Target, the NIF system FeS cluster assembly NifU C-terminal domain-containing protein from Halobacteria: MEADTSTTSNRASEDVDALLEEVASFLRRNFPQIAMHGGNAAIQDLDPESGEVWIQLSGACGGCGISPMTTQAIQSRLPMEIDDITEVHIHTV

Starting antibody Fv, with VH and VL each numbered sequentially: VH: QVQLVQSGAEVKKPGSSVKVSCKASGYTFTLLEIHWVRQAPGQGLEWMGIIDTIYNVTYYNQRFKGRVTITADESTSTAYMELSSLRSEDTAVYYCARTSPYGNADAYWGQGTLVTVSS VL: DIVMTQTPLSLSVTPGQPASISCRSSQSLQLSPGIYLLHWYLQKPGQSPQLLIYKASERYSGVPDRFSGSGSGTDFTLKISRVEAEDVGVYYCMQSFVLPNTFGQGTKLEIK

Predicted starting complex, target first:
Amino acid sequence: MEADTSTTSNRASEDVDALLEEVASFLRRNFPQIAMHGGNAAIQDLDPESGEVWIQLSGACGGCGISPMTTQAIQSRLPMEIDDITEVHIHTV
Amino acid sequence: QVQLVQSGAEVKKPGSSVKVSCKASGYTFTLLEIHWVRQAPGQGLEWMGIIDTIYNVTYYNQRFKGRVTITADESTSTAYMELSSLRSEDTAVYYCARTSPYGNADAYWGQGTLVTVSS
Amino acid sequence: DIVMTQTPLSLSVTPGQPASISCRSSQSLQLSPGIYLLHWYLQKPGQSPQLLIYKASERYSGVPDRFSGSGSGTDFTLKISRVEAEDVGVYYCMQSFVLPNTFGQGTKLEIK
Repeated sequence: MEADTSTTSNRASEDVDALLEEVASFLRRNFPQIAMHGGNAAIQDLDPESGEVWIQLSGACGGCGISPMTTQAIQSRLPMEIDDITEVHIHTV
Repeated sequence: QVQLVQSGAEVKKPGSSVKVSCKASGYTFTLLEIHWVRQAPGQGLEWMGIIDTIYNVTYYNQRFKGRVTITADESTSTAYMELSSLRSEDTAVYYCARTSPYGNADAYWGQGTLVTVSS
Repeated sequence: DIVMTQTPLSLSVTPGQPASISCRSSQSLQLSPGIYLLHWYLQKPGQSPQLLIYKASERYSGVPDRFSGSGSGTDFTLKISRVEAEDVGVYYCMQSFVLPNTFGQGTKLEIK
């Protein structure tokens, strides 16, 4: 049964925005090589209750390769640096 | 309160360019993935492009063949869309929209900017 | 590009009656189990689009509970349990799974 959380939803929305900024800042600061190699990263979904985040990584067109080391580094470091993140799902395209 | 406020309506001649602004306000953090979407009179929504917030990288719908340029000025929280080599078919209402962490659904939309291209 | 196909394109409904709109994508929109990057918007006459349903079934803040979404994979449905006069407008589905994002053609809802 869903509870009416309109007031809580507004505060939770602000908390989610803050968490998004932390994740985006982490990627920008620690993985600039993604963009330097013609790739991109997008946060596709974030579940604040579970701490799960879904990140889409793309590389340069054609033979684009986001290094498996880059993927693994994001998955291990992000939860270590951001308390509210527990698991990172990476989708490479 | 998140708000996206766009620049006013424009009337342009074929072959010229238009630059529409989209000023974001109402939140402390700049989490701006700004989409641009247009709607020709009596027609549906057409996705034009995006500028992402992590690496400030753009992606454009190929049907515009390099005529679209999307930029952002973080200091003023304003995104811009410039469409060049205007044709009469480019007459439309142009919207900016901010994505969300909810599957990248567009939760906030600007009021729209009518661009009329007439010969 | 993922093609989004809506049916019907036009719908005329007596107030108080239900309405159902279908959206089909040319590829699966599944991000992960139970998560589909398919969203529904309503554009009321003279207004900007507004978000109704995100991730196939989640009701956006402030959206009345007479609106519900369902579906998975490539087939999605928006339902309105009891149509009201304020529900008039054009409904769009949209996928955010890949770039470019794409919209359905729209379904115009009118009151009889």

All structures and binding effects here are computed predictions, not experimental measurements.

## VL position 35

What does VL Ile35→Met do to binding? Predicted binding is essentially unchanged, and the parent stays. Isoleucine rests against target Trp54. The longer, more flexible methionine keeps that contact and also reaches target Asp45, with no evident benefit.

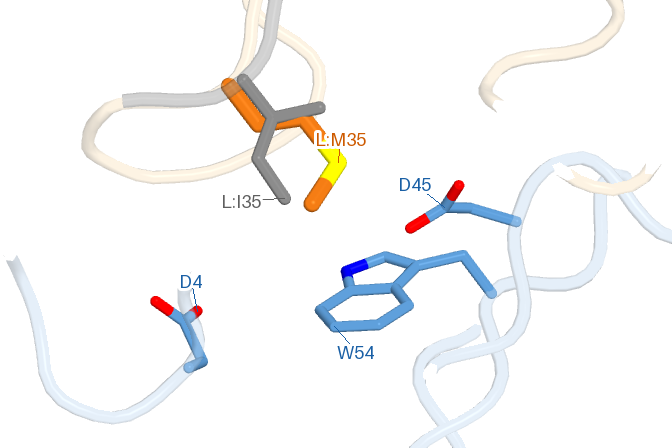
VL Ile35→Met, with the old side chain in gray, the new one in orange and target Asp4, Asp45 and Trp54 in blue. In every panel, a dashed line is a polar contact in that particular model; some don't hold up in repeat predictions, and the text doesn't count them.

## VH position 57

How does VH Val57→Leu fare? This candidate is predicted to bind more weakly and is set aside. Valine lies against target Asn40. Leucine adds a carbon and branches farther from the backbone, which may fit less well, but there is no reliable model of the complex to confirm this.

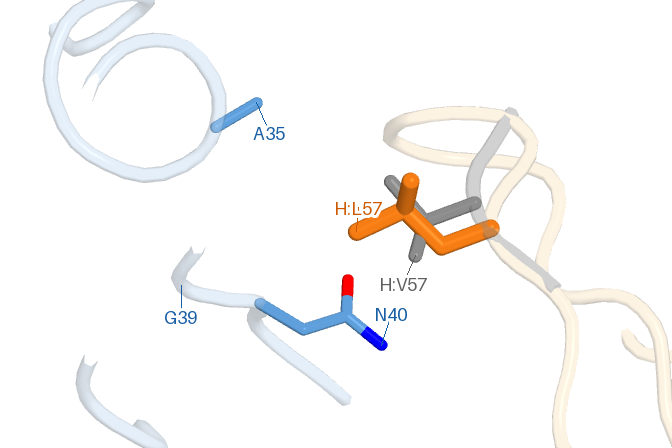
VH Val57→Leu, shown with target Ala35, Gly39 and Asn40.

## VL position 32

What follows from VL Ser32→Val? Predicted binding is much weaker, so serine stays. In the parent, this small polar residue just grazes target Trp54. The candidate cannot be placed on the target with confidence, so it is only an inference that the loop has trouble accommodating a branched, nonpolar side chain.

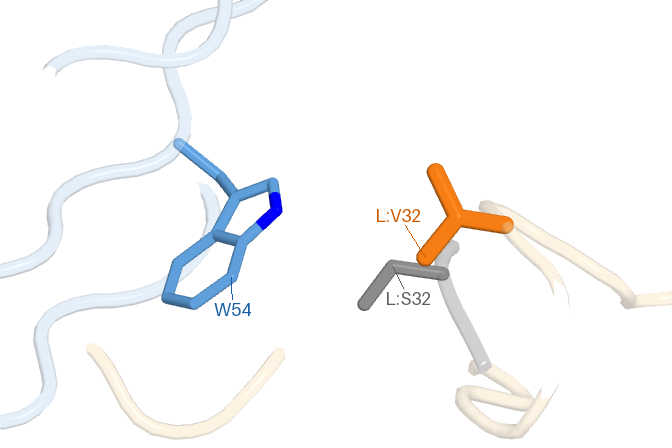
VL Ser32→Val beside target Trp54.

## VL position 37

How does VL Leu37→Tyr compare with the parent? It is expected to be a far weaker binder and is dropped. Leucine makes only glancing contact with target Gln44, whose backbone hydrogen-bonds to VH Gly103 and Asn104. A tyrosine ring might crowd that pairing, although no dependable structure emerges to show it.

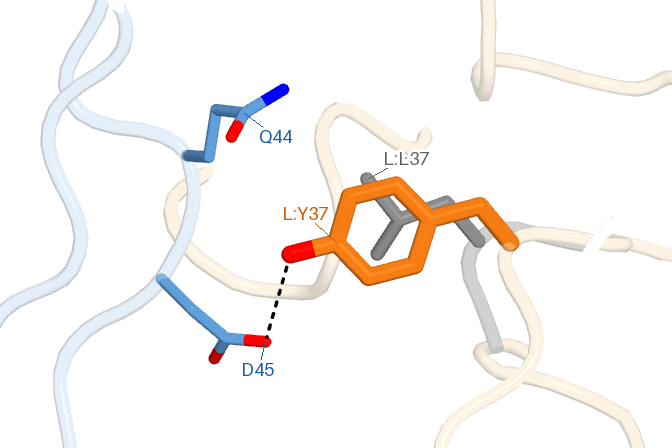
VL Leu37→Tyr, with target Gln44 and Asp45.

## VH position 55

What is the effect of VH Tyr55→Leu? The replacement is expected to reduce affinity sharply, and tyrosine is retained. Tyrosine hydrogen-bonds to the backbone of target Leu27 and Phe31 while nestling against those residues and target Ile34, Ala35 and Ala41. Leucine's placement is uncertain, but it has neither a hydroxyl nor a broad ring, which probably accounts for the loss.

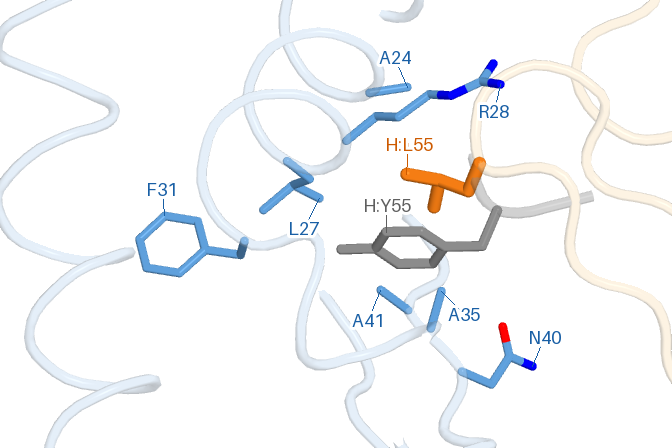
VH Tyr55→Leu among target Leu27, Phe31, Ala35 and Ala41.

## VH position 31

Does VH Leu31→Trp alter binding? Predicted binding is about the same, and the parent is kept. Leucine touches target Asp17, Leu20 and Glu21, whereas tryptophan sits farther along that helix, on Glu21 and Ala24. Elsewhere, VH Tyr55 gains contact with target Arg28 and VL Phe97 loses contact with target His91. The gains and losses appear to balance.

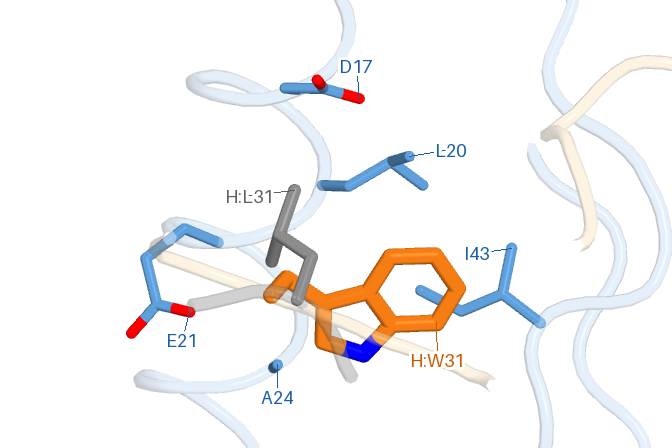
VH Leu31→Trp alongside target Asp17, Leu20, Glu21 and Ala24.

## VH position 52

What happens with VH Asp52→Asn? Predicted binding is improved, and this candidate becomes the parent. Both side chains lie against target Asn40, but asparagine adds a hydrogen bond to the backbone of target Ala41. Its neutral amide can donate a hydrogen bond, as a charged carboxylate cannot, which likely suits this strand. VH Asn104 also gains a hydrogen bond to the backbone of target Ile43, and VH Tyr55 now meets target Arg28.

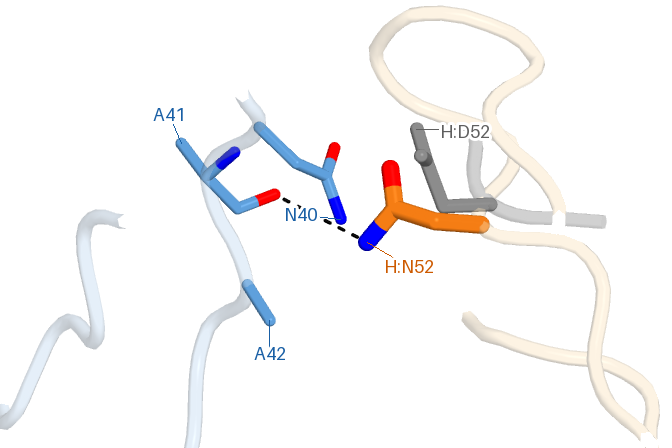
VH Asp52→Asn next to target Asn40, Ala41 and Ala42.

## VH position 32

How does the new parent respond to VH Leu32→Trp? Predicted binding is greatly reduced, and the replacement is not kept. Leucine makes a hydrophobic contact with target Leu20. Tryptophan's fused rings may be too bulky for the space beside this helix, though the modelled complex is too uncertain to tell.

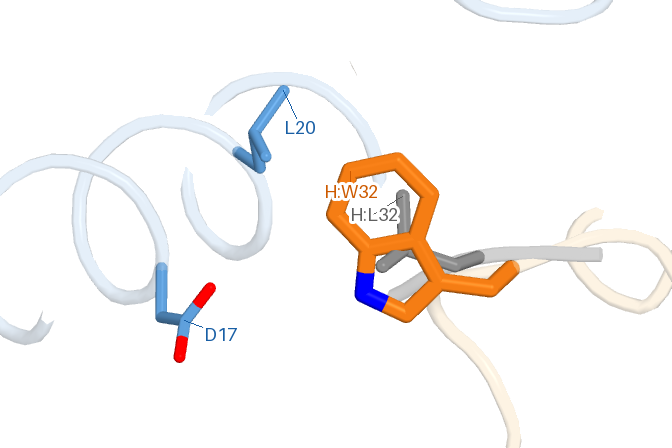
VH Leu32→Trp, with target Asp17 and Leu20.

## VH position 31 again

What does VH Leu31→His change? It leaves predicted binding essentially unchanged, so leucine stays. Histidine keeps the contact with target Glu21 but gives up those with Asp17 and Leu20. Since leucine, tryptophan and histidine fare alike, the exact packing here seems to matter little.

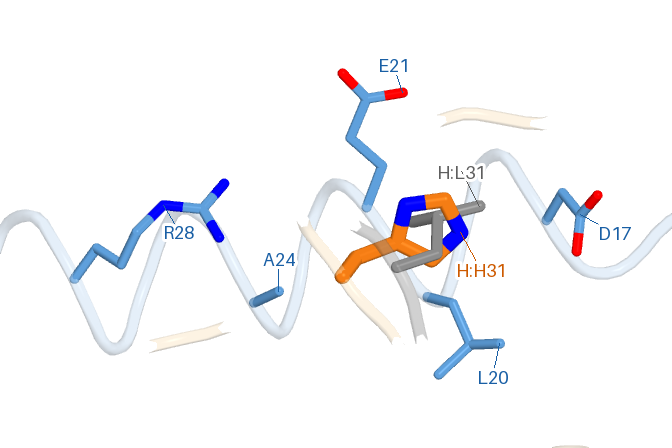
VH Leu31→His near target Asp17, Leu20, Glu21 and Ala24.

## VH position 55 again

How does VH Tyr55→Leu fare now that the parent carries VH Asn52? It is again predicted to bind far more weakly and is discarded. Leucine still touches target Ile34, Ala35, Asn40 and Ala41, but the hydrogen bonds to the backbone of target Leu27 and Phe31 disappear, along with packing against Leu27 and Arg28. Neighboring VH Ile54 also loses target Leu27. A new hydrogen bond from VH Asn52 to target Asn40 evidently cannot make up for tyrosine's reach and hydroxyl.

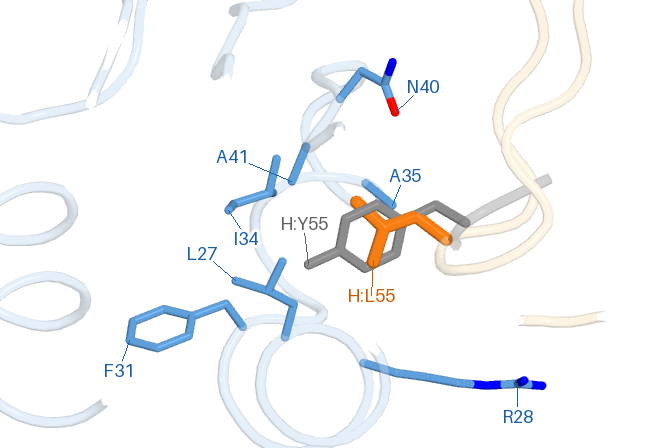
VH Tyr55→Leu, shown with target Leu27, Arg28, Phe31, Ile34 and Asn40.

## VH position 57 again

What comes of VH Val57→Asn? Predicted binding is roughly unchanged, and valine remains. Asparagine preserves the contact with target Asn40 and hydrogen-bonds to the backbone of target Gly39. Further hydrogen bonds join the backbones of VH Thr53 and Ile54 to target Arg28, and VH Tyr108 to target Ser13. However, VH Leu31 loses target Leu20 and Glu21, and VH Asn52 no longer rests on target Asn40. The lost packing may offset the polar gains.

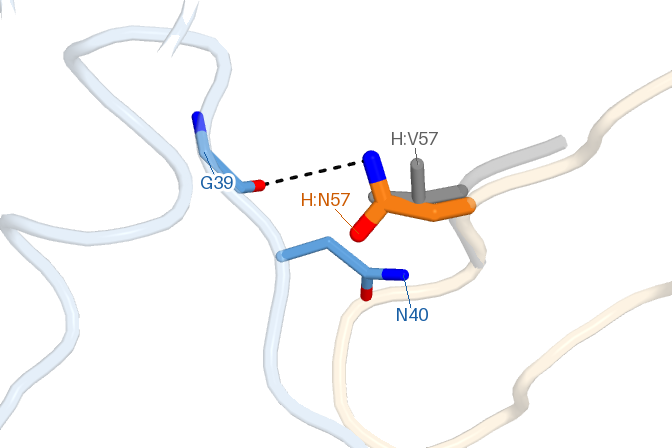
VH Val57→Asn beside target Gly39 and Asn40.

## VH position 106

Does VH Asp106→Leu make a difference? The candidate is predicted to bind more tightly and takes over as the parent. Neither residue contacts the target consistently, so direct contacts do not explain the result. Elsewhere, VH Tyr102 meets target Pro48 and the backbone of VH Ile54 hydrogen-bonds to target Arg28, while packing is lost between VH Leu31 and target Leu20 and Glu21, and between VH Asn52 and target Asn40. Exchanging a charge for a nonpolar group may change how the CDR-H3 loop sits.

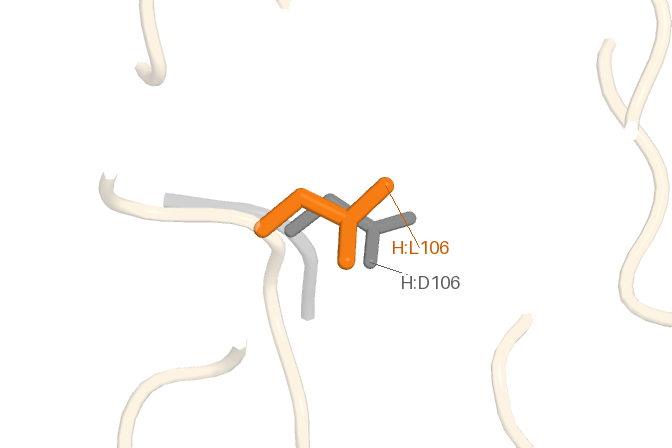
VH Asp106→Leu, with no target residue close enough to be drawn.

## VH position 55 with methionine

Where does VH Tyr55→Met leave the design? Predicted binding is weaker, so tyrosine stays. Methionine retains only target Ala35 and Ala41 and makes neither backbone hydrogen bond. VH Thr30 and Leu31 gain contacts along the target helix, but VH Arg98 loses its salt bridge to target Asp17, and VH Pro101 and Tyr102 lose target Val16 and Pro48, respectively. As with leucine, hydrophobic character alone seems insufficient here.

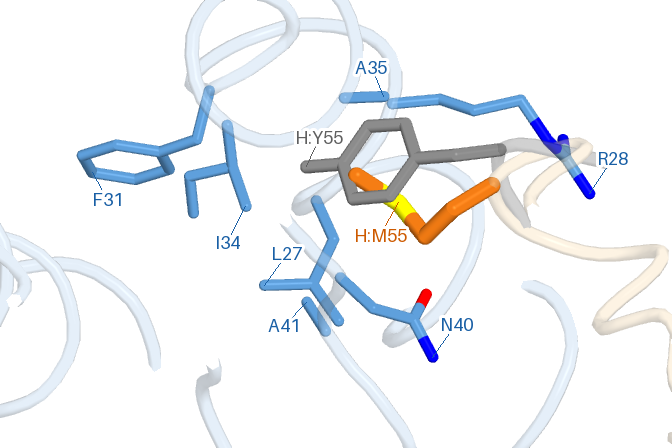
VH Tyr55→Met among target Leu27, Phe31, Ile34, Ala35 and Ala41.

## VH position 54

What is the outcome of VH Ile54→Trp? Predicted binding is about the same, and the parent stands. Isoleucine fits against target Ala24, Leu27 and Ile43, with its backbone hydrogen-bonded to target Arg28. Tryptophan instead leans on Arg28, and the antibody shifts on the target.

VH Tyr55 loses its hydrogen bonds to the target backbone and its contact with target Ile34. In exchange, VH Thr30 and Glu33 hydrogen-bond to target Arg28 and Asn40, respectively, and VH Leu31 regains target Glu21. A similar outcome can thus conceal a different interface.

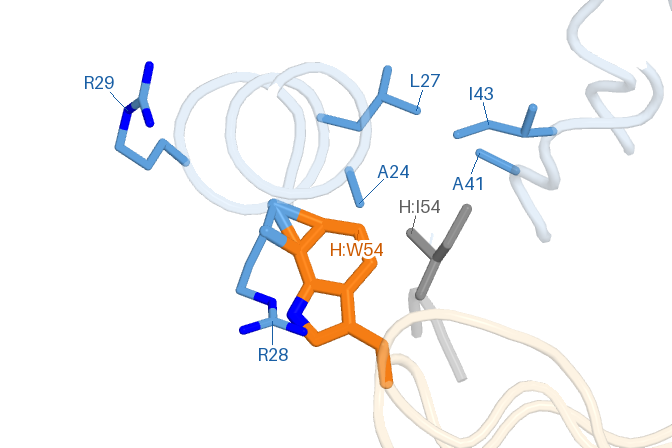
VH Ile54→Trp, with target Ala24, Leu27, Arg28 and Ile43.

## VH position 27

How does VH Tyr27→His affect the complex? Predicted binding is effectively unchanged, and the replacement is not carried forward. Neither ring makes lasting contact with the target. VH Tyr102 loses its contact with target Pro48, apparently at little cost.

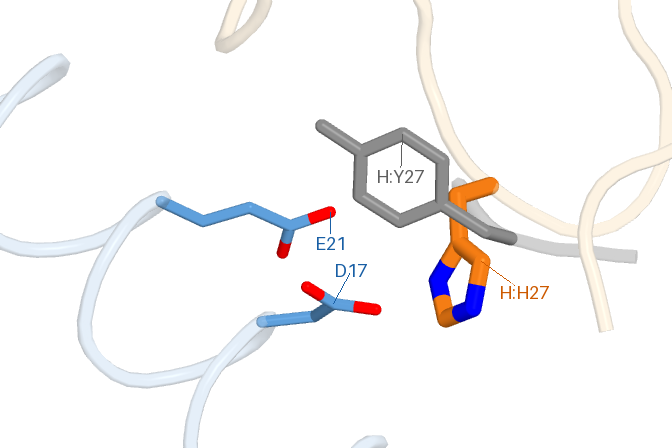
VH Tyr27→His, shown with target Asp17 and Glu21.

## VH position 32 again

What does VH Leu32→Tyr do? It is expected to enhance affinity and is adopted. Tyrosine keeps leucine's contact with target Leu20 and adds both packing and a hydrogen bond with target Asp17. A single ring tipped with a hydroxyl plausibly suits this partly nonpolar, partly acidic patch better than the wider tryptophan does.

VH Leu31 also gains target Asp17 and Glu21, and VH Asn52 returns to target Asn40. The gains seem to outweigh the loss of the salt bridge between VH Arg98 and target Asp17, and of packing by VH Pro101 on target Leu46 and VH Tyr102 on target Val16.

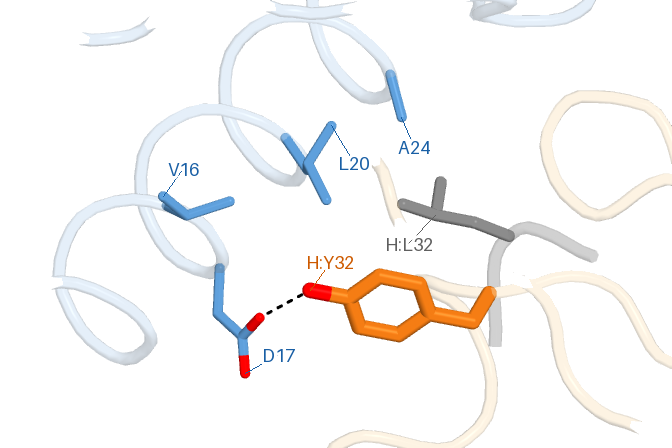
VH Leu32→Tyr alongside target Val16, Asp17, Leu20 and Ala24.

## The resulting design

The best candidate overall carries VH Leu32→Tyr + VH Asp52→Asn + VH Asp106→Leu and is predicted to bind far more tightly than the starting antibody.

Its sequence: VH: QVQLVQSGAEVKKPGSSVKVSCKASGYTFTLYEIHWVRQAPGQGLEWMGIINTIYNVTYYNQRFKGRVTITADESTSTAYMELSSLRSEDTAVYYCARTSPYGNALAYWGQGTLVTVSS VL: DIVMTQTPLSLSVTPGQPASISCRSSQSLQLSPGIYLLHWYLQKPGQSPQLLIYKASERYSGVPDRFSGSGSGTDFTLKISRVEAEDVGVYYCMQSFVLPNTFGQGTKLEIK

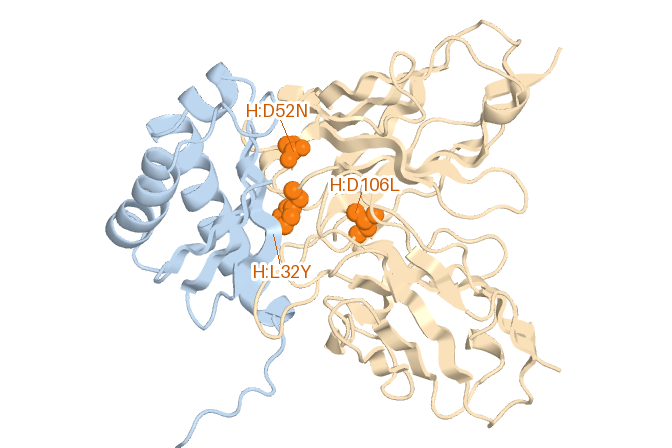
The whole final complex, with the target in pale blue, the antibody in pale orange and the side chains that differ from the start as orange spheres.

## What the predictions favor

Along the target's helical surface, the predictions favor side chains that combine packing with hydrogen bonding: tyrosine at VH 55, reaching the backbone of target Leu27 and Phe31, and tyrosine at VH 32, spanning target Asp17 and Leu20. They also prefer asparagine to aspartate at VH 52, beside target Asn40, and leucine to aspartate at VH 106, where the effect appears indirect.

Other modelled anchors are never varied. The backbones of VH Pro101 and Gly103 pair with those of target Leu46 and Gln44, VL Lys55 forms a salt bridge with target Asp45, and VL Leu31 and Phe97 lie against target His91.

VH 27, VH 31, VH 54 and VL 35 tolerate the replacements tried without predicted gain, and VH 57 accepts valine or asparagine. The predictions argue against leucine or methionine at VH 55, tryptophan at VH 32 and leucine at VH 57. They also strongly disfavor valine at VL 32 and tyrosine at VL 37, where a light contact with the target does not appear to mean room for a larger side chain.